# Antibody interface swaps against Pcc1

The target is the transcription factor Pcc1 from the DPANN group: MKFRSKLSVYDDPATLHNVFSPEIEERARSQVSLKKAKGHVEFDIKADDAVAFRATVNSLMKLLLVFEKMKVLADGK

The starting antibody Fv, numbered sequentially along each chain, is: VH: EVQLVESGGGLVQPGGSLRLSCAASGFTISKKSMSWVRQAPGKGLEWVANISPNGGETYYLDSLKGRFTISRDNAKNSLYLQMNSLRAEDTAVYYCARLHRLFSDDRNPWGQGTLVTVSS VL: DIQMTQSPSSLSASVGDRVTITCRASQGIYIHLAWYQQKPGKAPKLLLYAIELLQSGVPSRFSGSGSGTDFTLTISSLQPEDFATYYCQQRRTSSYTFGQGTKVEIK

Predicted starting complex, target first:
């Protein structure tokens, strides 16, 4: 059973692309690709099975949570 | 078992050259960025160079550009560091490493290091 | 290249102490900060990545915080195995520079 998802993150696409593109490297049973668009960034996630898909999504969400926290701190909150 | 093993260190005179090798086992390096990091005796870690998976992009500590060349042979599962015009300040243990990236395998091995001594 | 400056260079502490080490980058590094532990004669070991995320197998007494250019590693209750040298590293650029290190010694 193969999985695919696209996650759009609506924030500064230049900053998001700069922050996340260096973290992408080929994985054994999954892929992530990153595309800059107007007003957002798209993460295209593919996985060969549910375990790989969950692990990949969890890894991405951990980074996005840290990024979101860092932006709140930078805004003075 | 995932392992990186460095070799090629030794004693060399100032102005000399050495080529360091790093052999990977238990995983293939062909789809992985790889790094060299050094540590002078009693001193801290210093990043030396990175190389992209296909070898098309290389990056160096600014002070080492022109003297050091990182390369790889994916068919031999090996990483190299060519060091030319060596100076006393290049004396260090040289590690090869696969540094962590979020969207890669969890295994991030470092080798045991190989000592390079530059001395008259 | 981005310079990374750690403080302090060394400290003495007792088992059970709360230990705090700081790291300052010469320019903003977003989330691209890692912390390493190194014991004598051994290769470095990754502790934290992306400021605060624990590497697999690292005890929860280690924590990270910070943003922009200012970052902190905290050990909430120092254990005997934690006496080591600690390094921060930026990975924002393609030149992965390290801080100069902080040696944590037994008092």
């Amino acid at each position: 059973m193969k999985f695919r998802s696209k996650l759009s993150v609506y924030d500064d696409p230049a900053t998001l692309h700069n922050v996340f593109s260096p973290e992408i490297e080929e994985r054994a049973r999954s892929q992530v690709s990153l595309k800059k668009a107007k007003g957002h960034v798209e993460f295209d996630i593919k996985a060969d099975d549910a375990v790989a898909f969950r692990a990949t999504v969890n890894s991405l969400m951990k980074l996005l949570l840290v990024f979101e926290k860092m932006k709140v701190l930078a805004d003075g909150k | 078992e995932v392992q990186l093993v460095e070799s090629g260190g030794g004693l060399v005179q100032p102005g000399g050259s050495l080529r360091l090798s790093c052999a990977a086992s238990g995983f293939t390096i062909s789809k992985k960025s790889m790094s060299w990091v050094r540590q002078a005796p009693g001193k801290g870690l210093e990043w030396v160079a990175n190389i992209s998976p296909n070898g098309g992009e290389t990056y160096y500590l600014d002070s080492l550009k022109g003297r050091f060349t990182i390369s790889r042979d994916n068919a031999k599962n090996s990483l190299y560091l060519q060091m030319n015009s060596l100076r006393a300040e290049d004396t260090a243990v040289y590690y090869c490493a696969r540094l962590h990236r979020l969207f890669s395998d969890d295994r991030n091995p470092w080798g045991q290091g190989t000592l390079v001594t530059v001395s008259s | 290249d981005i310079q990374m400056t750690q403080s302090p260079s060394s400290l003495s502490a007792s088992v059970g102490d709360r230990v705090t080490i700081t790291c300052r980058a010469s320019q903003g590094i977003y989330i691209h900060l890692a912390w390493y532990q190194q014991k004598p004669g051994k290769a470095p070991k990754l502790l934290l990545y992306a400021i605060e995320l624990l590497q697999s197998g690292v005890p929860s007494r280690f924590s990270g915080s910070g943003s922009g250019t200012d970052f902190t590693l905290t050990i909430s209750s120092l254990q005997p195995e934690d006496f080591a040298t600690y390094y921060c590293q930026q990975r924002r650029t393609s030149s992965y520079t390290f801080g100069q290190g902080t040696k944590v010694e037994i008092k």

All structures here are computational predictions, and every outcome is calculated from the modelled interface rather than measured.

## VH Leu102Lys and VL Tyr30Lys

Built from the starting design, the current lead, this double-lysine mutant is predicted to be a far weaker binder. In CDR-H3, VH Lys102 gains a salt bridge to target Glu23 but loses leucine's backbone hydrogen bond to it. In CDR-L1, VL Tyr30 covers target Thr15, Val19 and Met70, whereas lysine keeps only Val19. The new charge pair apparently cannot repay these losses.

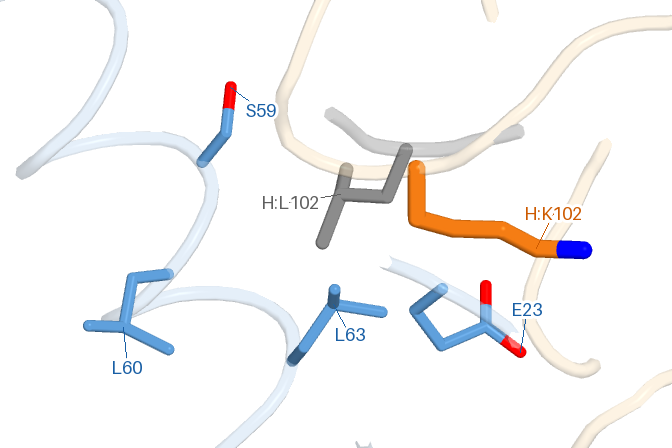
VH Leu102Lys near target Glu23 and Leu63, with the old side chain gray, the new one orange and target residues blue. Only one of the repeated predictions is pictured each time, with dashes for its possible hydrogen bonds; the text counts only contacts that most of the models share.

## VH Arg101Leu and Leu102Asp

With these swaps, the modelled antibody binds less readily. VH Arg101 forms a salt bridge to target Glu25 and a hydrogen bond to the Pro22 backbone; leucine can make neither. VH Asp102 gives up target Leu63 and brings a negative charge close to Glu25. The pose shifts, plausibly because both swaps suit this acidic patch poorly.

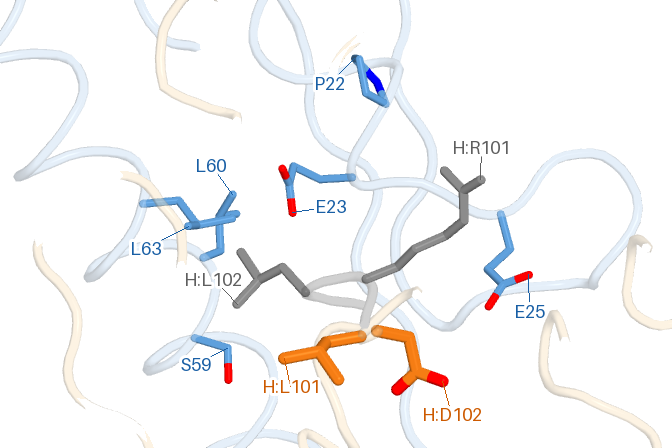
VH Arg101Leu and Leu102Asp near target Pro22, Glu23, Glu25 and Leu63.

## VH Leu102Ile, VL Tyr30Lys and VL Ile31Glu

Applied to the current lead, these swaps strongly disfavor predicted binding. No reliable pose emerges, so the new contacts are unknown. VL Ile31 normally rests against target Val19, Val66 and Phe67, where burying a glutamate is likely to be costly.

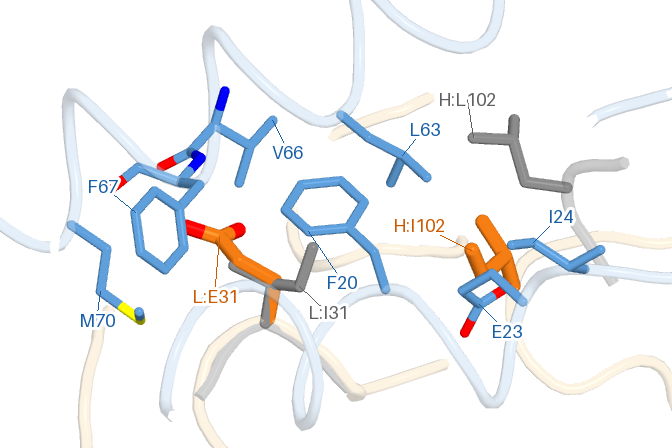
VL Ile31Glu and VH Leu102Ile, laid onto the earlier pose, near target Leu63, Val66 and Phe67.

## VH Phe103Met and VL Glu52Asp

With this pair, computed binding weakens sharply, and the antibody's placement is uncertain. In the lead, VH Phe103 contacts target Glu23, Ile24, Leu60 and Leu63, while VL Glu52 in CDR-L2 pairs with target Lys69. The shorter aspartate may not reach its partner, but neither swap can be singled out.

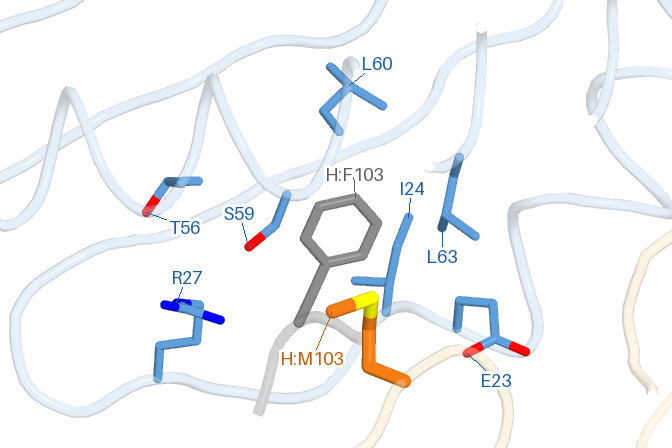
VH Phe103Met, laid onto the earlier pose, near target Ile24, Leu60 and Leu63.

## VH Arg101Ile, VL Tyr30Asn and VL His32Asn

Predicted affinity falls far below that of the current lead. VH Ile101 loses the salt bridge to target Glu25, and VL Asn30 abandons Thr15 and Met70. VL His32 hydrogen-bonds to the target Val19 backbone, whereas asparagine only grazes that residue. All three replacements are smaller and seem to fall short.

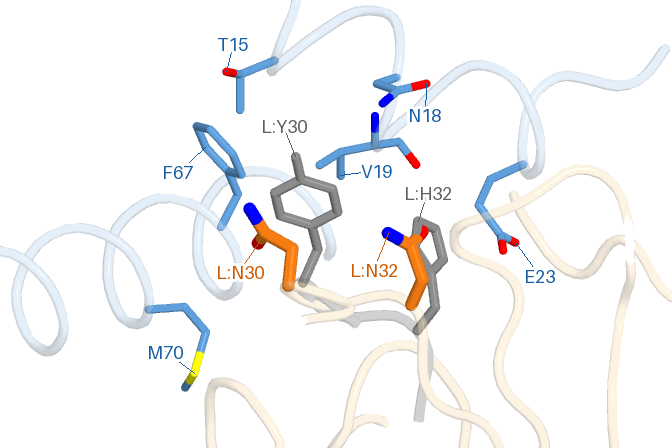
VL Tyr30Asn and His32Asn near target Thr15, Val19, Glu23 and Met70.

## VH Lys32Tyr, Asn54Gly and Glu57Lys

These CDR-H1 and CDR-H2 swaps are expected to make the antibody bind worse. None of the positions engages the target firmly before or after. The effect may be indirect, since VH Lys31 and Arg98 lose their salt bridges to target Glu26 and Glu25, respectively.

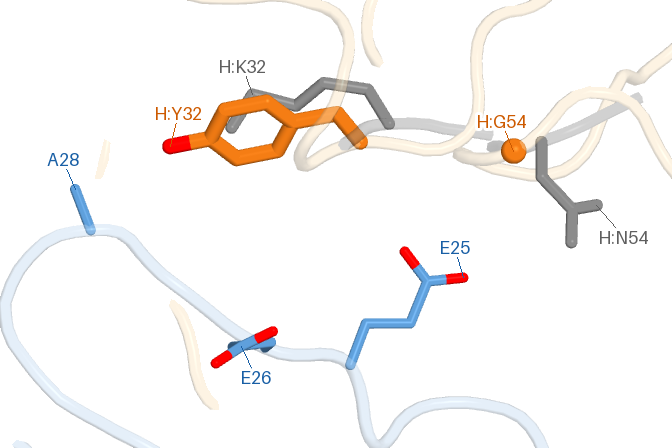
VH Lys32Tyr and Asn54Gly with target Glu25, Glu26 and Ala28.

## VH Leu102Thr, VL Tyr30Lys and VL Ile31Val

This mutant of the current lead is predicted to be much the weaker binder, with no dependable pose. Threonine and valine are smaller than the residues they replace, and lysine lacks tyrosine's ring. Together they probably cover less of the nonpolar surface formed by target Val19, Leu63, Val66 and Met70.

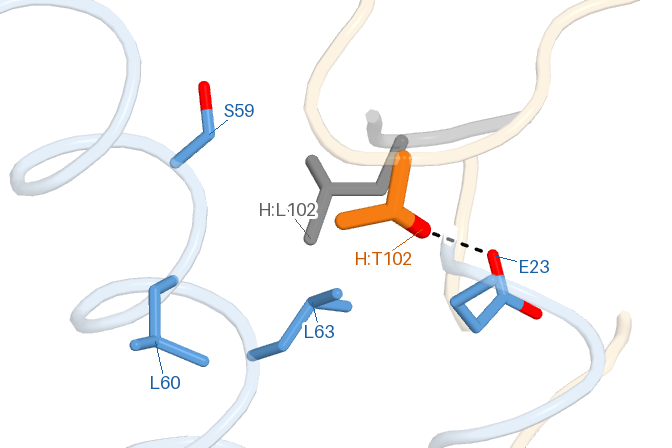
VH Leu102Thr near target Glu23, Leu60 and Leu63.

## VH Glu57Ser and Phe103Leu

In the model, this mutant binds about as readily as before, and the lead stays unchanged. VH Leu103 preserves the backbone hydrogen bond with target Glu23 and the contacts with Ile24, Leu60 and Leu63, suggesting that an aromatic ring is unnecessary here. VH position 57 remains out of steady contact.

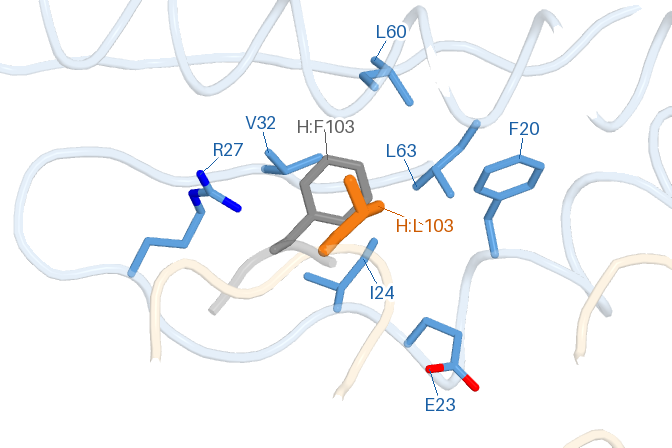
VH Phe103Leu near target Glu23, Ile24, Leu60 and Leu63.

## VH Ser104Ala and VL Tyr30Arg

Applied to the current lead, this pair heavily disfavors computed binding. VH Ala104 loses serine's contact with target Glu25 and its backbone hydrogen bond to Arg27. VL Arg30, like lysine and asparagine before it, retains only target Val19. VH Leu102 and Phe103 also lose their hydrogen bonds to target Glu23.

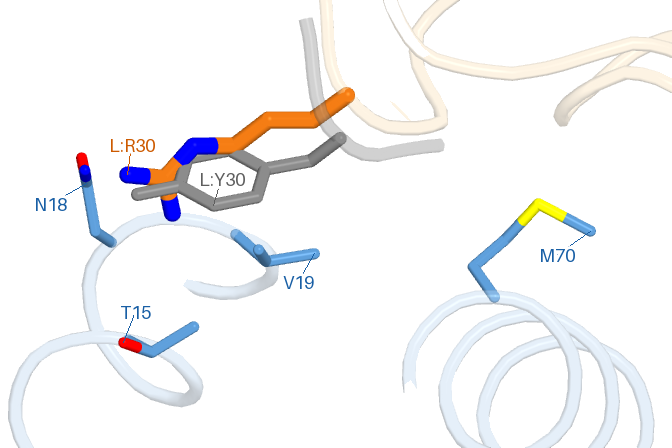
VL Tyr30Arg near target Thr15, Val19 and Met70.

## VH Ser104Asn and VL His32Lys

With these swaps, predicted binding improves, and the mutant becomes the current lead. VL Lys32 keeps histidine's hydrogen bond to the target Val19 backbone and adds a salt bridge to Glu23. VH Asn104 loses serine's contacts, so the lysine is the likelier source of the gain, although it is not tested alone.

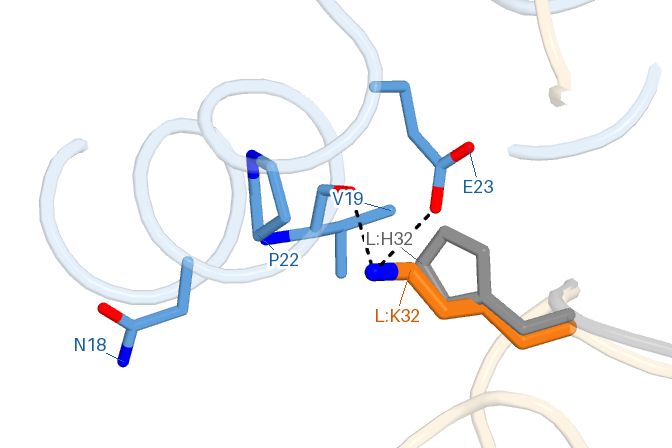
VL His32Lys near target Val19, Pro22 and Glu23.

## VH Leu102Met, VH Phe103Leu and VL Arg92Tyr

Computed affinity rises over the current lead, and all three swaps are carried forward. VH Met102 preserves the contacts with target Glu23 and Leu63. VH Leu103 gives up target Phe20 but stays against Ile24, Leu60 and Leu63 and adds a backbone hydrogen bond to Arg27. In CDR-L3, VL Tyr92 brushes target Val19, where arginine has no lasting contact. The gain may reflect several small adjustments in fit.

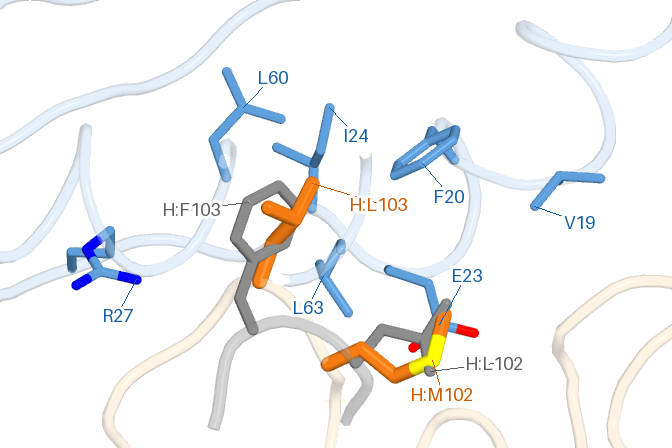
VH Leu102Met and Phe103Leu near target Glu23, Arg27, Leu60 and Leu63.

## VH Asn54Gly and Asp106Glu

These swaps are predicted to make the antibody bind much as before, and neither is kept. VH position 54 has no steady contact either way, and Glu106 loses only aspartate's faint touch on target Glu26. Both positions appear peripheral.

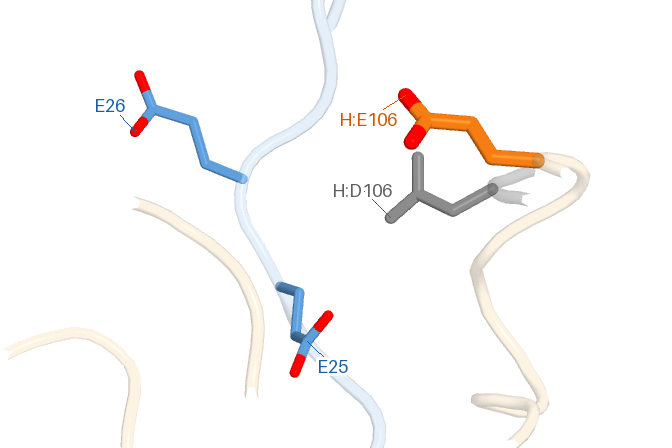
VH Asp106Glu with target Glu25 and Glu26.

## VH Arg101Lys, Leu103Ala and Asp106Leu

Made from the current lead, this mutant is a far weaker binder in the model. VH Lys101 keeps the positive charge but loses the salt bridge to target Glu25, hinting that arginine's reach and shape matter. VH Ala103 is too small to contact target Ile24, Leu60 and Leu63, and VH Leu106 merely skims Glu25.

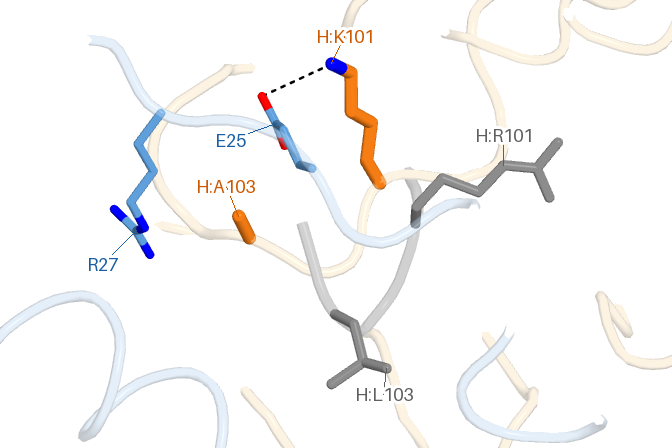
VH Arg101Lys and Leu103Ala near target Glu25 and Arg27, with the old binder laid onto the new pose.

## VH Leu99Val and VL Tyr30Trp

With this pair, the antibody is predicted to bind more readily, making it the current lead. VL Trp30 retains target Thr15, Val19, Phe67 and Met70, and its larger ring system extends to Lys71. VH position 99 makes no steady contact, so tryptophan probably drives the gain, though valine could help shape CDR-H3.

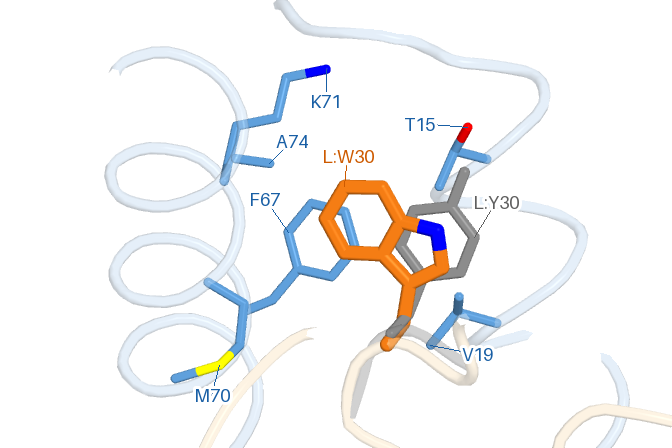
VL Tyr30Trp near target Thr15, Val19, Phe67, Met70 and Lys71.

## VH Ser33Leu and VL Ile31Leu

Applied to the current lead, these swaps disfavor modelled binding. VH Leu33 keeps the backbone hydrogen bond to target Glu25 but loses the one from serine's hydroxyl. VL Leu31 holds target Val66 but lets go of Val19 and Phe67, suggesting that isoleucine's branching fits better.

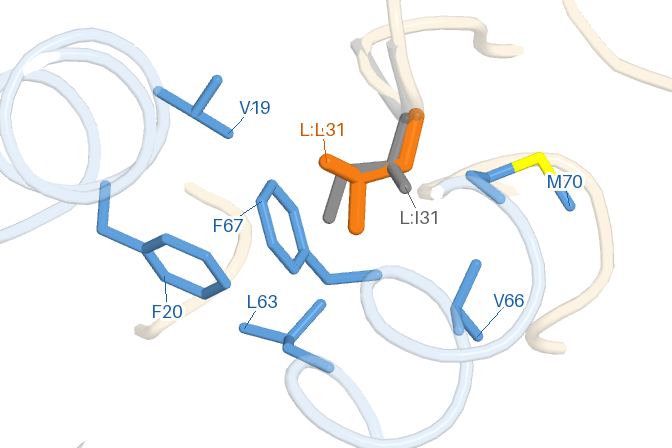
VL Ile31Leu near target Val19, Val66 and Phe67.

## VH Leu103Met and VL Lys32Ser

With these swaps, predicted binding weakens. VH Met103 reproduces leucine's contacts, while VL Ser32 loses both the salt bridge to target Glu23 and the hydrogen bond to Val19. The short serine is therefore the likelier cause.

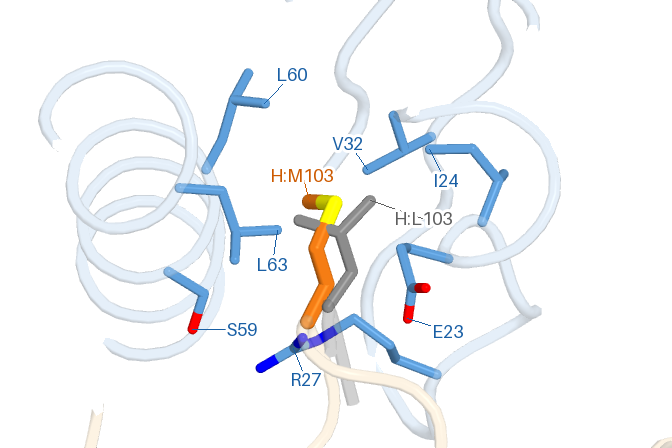
VH Leu103Met near target Glu23, Arg27, Leu60 and Leu63.

## VH His100Arg, VH Met102Asn and VL Leu53Trp

Expected affinity drops steeply against the current lead, and no trustworthy pose is found. Asparagine replaces a nonpolar VH side chain beside target Leu63. Tryptophan may crowd target Lys62 and Val66, where VL Leu53 sits, and arginine replaces a VH histidine that only grazes target Glu23. Their separate effects remain unresolved.

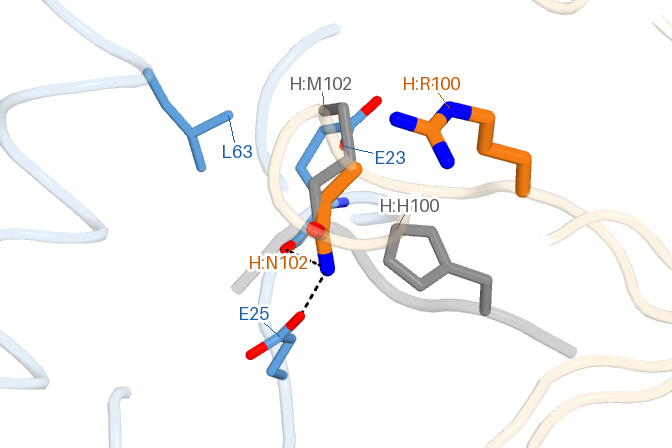
VH His100Arg and Met102Asn near target Glu23, Glu25 and Leu63.

## VL Tyr49Phe and Glu52Pro

These swaps make the antibody bind far worse in the prediction. Framework residue VL Phe49 loses tyrosine's contact with target Leu63. VL Pro52 forfeits target Val66 and the Lys69 salt bridge, touching Leu73 instead. The pose shifts, perhaps because proline reshapes CDR-L2, and VH Ser33 loses its hydrogen bonds to target Glu25.

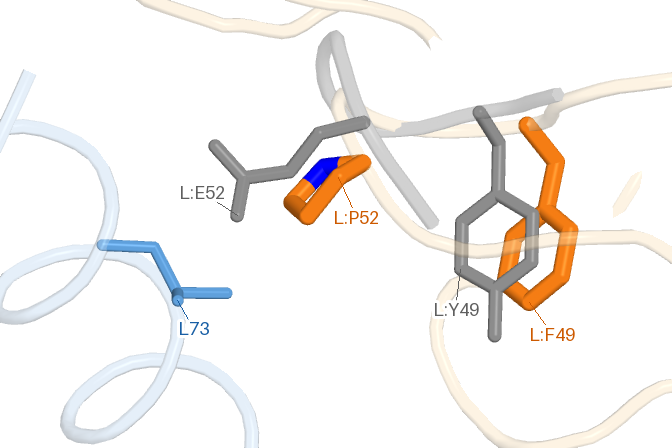
VL Tyr49Phe and Glu52Pro with target Leu73, the old binder laid onto the new pose.

## The resulting design

The best design carries VH Leu99Val, Leu102Met, Phe103Leu and Ser104Asn with VL Tyr30Trp, His32Lys and Arg92Tyr. It is predicted to bind far better than the starting antibody, with a confidently modelled interface.

Its sequence is: VH: EVQLVESGGGLVQPGGSLRLSCAASGFTISKKSMSWVRQAPGKGLEWVANISPNGGETYYLDSLKGRFTISRDNAKNSLYLQMNSLRAEDTAVYYCARVHRMLNDDRNPWGQGTLVTVSS VL: DIQMTQSPSSLSASVGDRVTITCRASQGIWIKLAWYQQKPGKAPKLLLYAIELLQSGVPSRFSGSGSGTDFTLTISSLQPEDFATYYCQQRYTSSYTFGQGTKVEIK

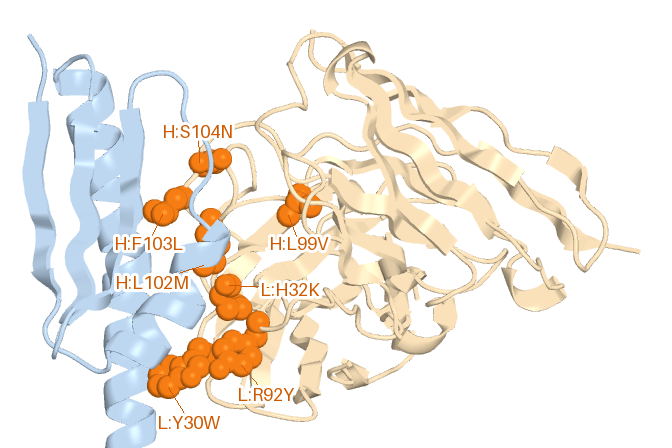
The final complex, with the target pale blue, the antibody pale orange and the changed side chains as orange spheres.

## What Pcc1 wants from a binder

On the target's helices, the predictions favor nonpolar coverage: a large aromatic at VL 30 over target Val19, Phe67 and Met70, isoleucine at VL 31, and methionine and leucine at VH 102 and 103 around target Leu60 and Leu63.

Around that surface, they favor well-placed charges and hydrogen bonds. VL Lys32 meets target Glu23, VH Arg101 and Ser33 hold target Glu25, and VL Glu52 pairs with target Lys69.

Because the swaps come in groups, individual preferences remain inferences. The predictions argue against charged or small polar residues at VL 30 and VH 102, alanine at VH 103, and replacing the charged partners with shorter side chains.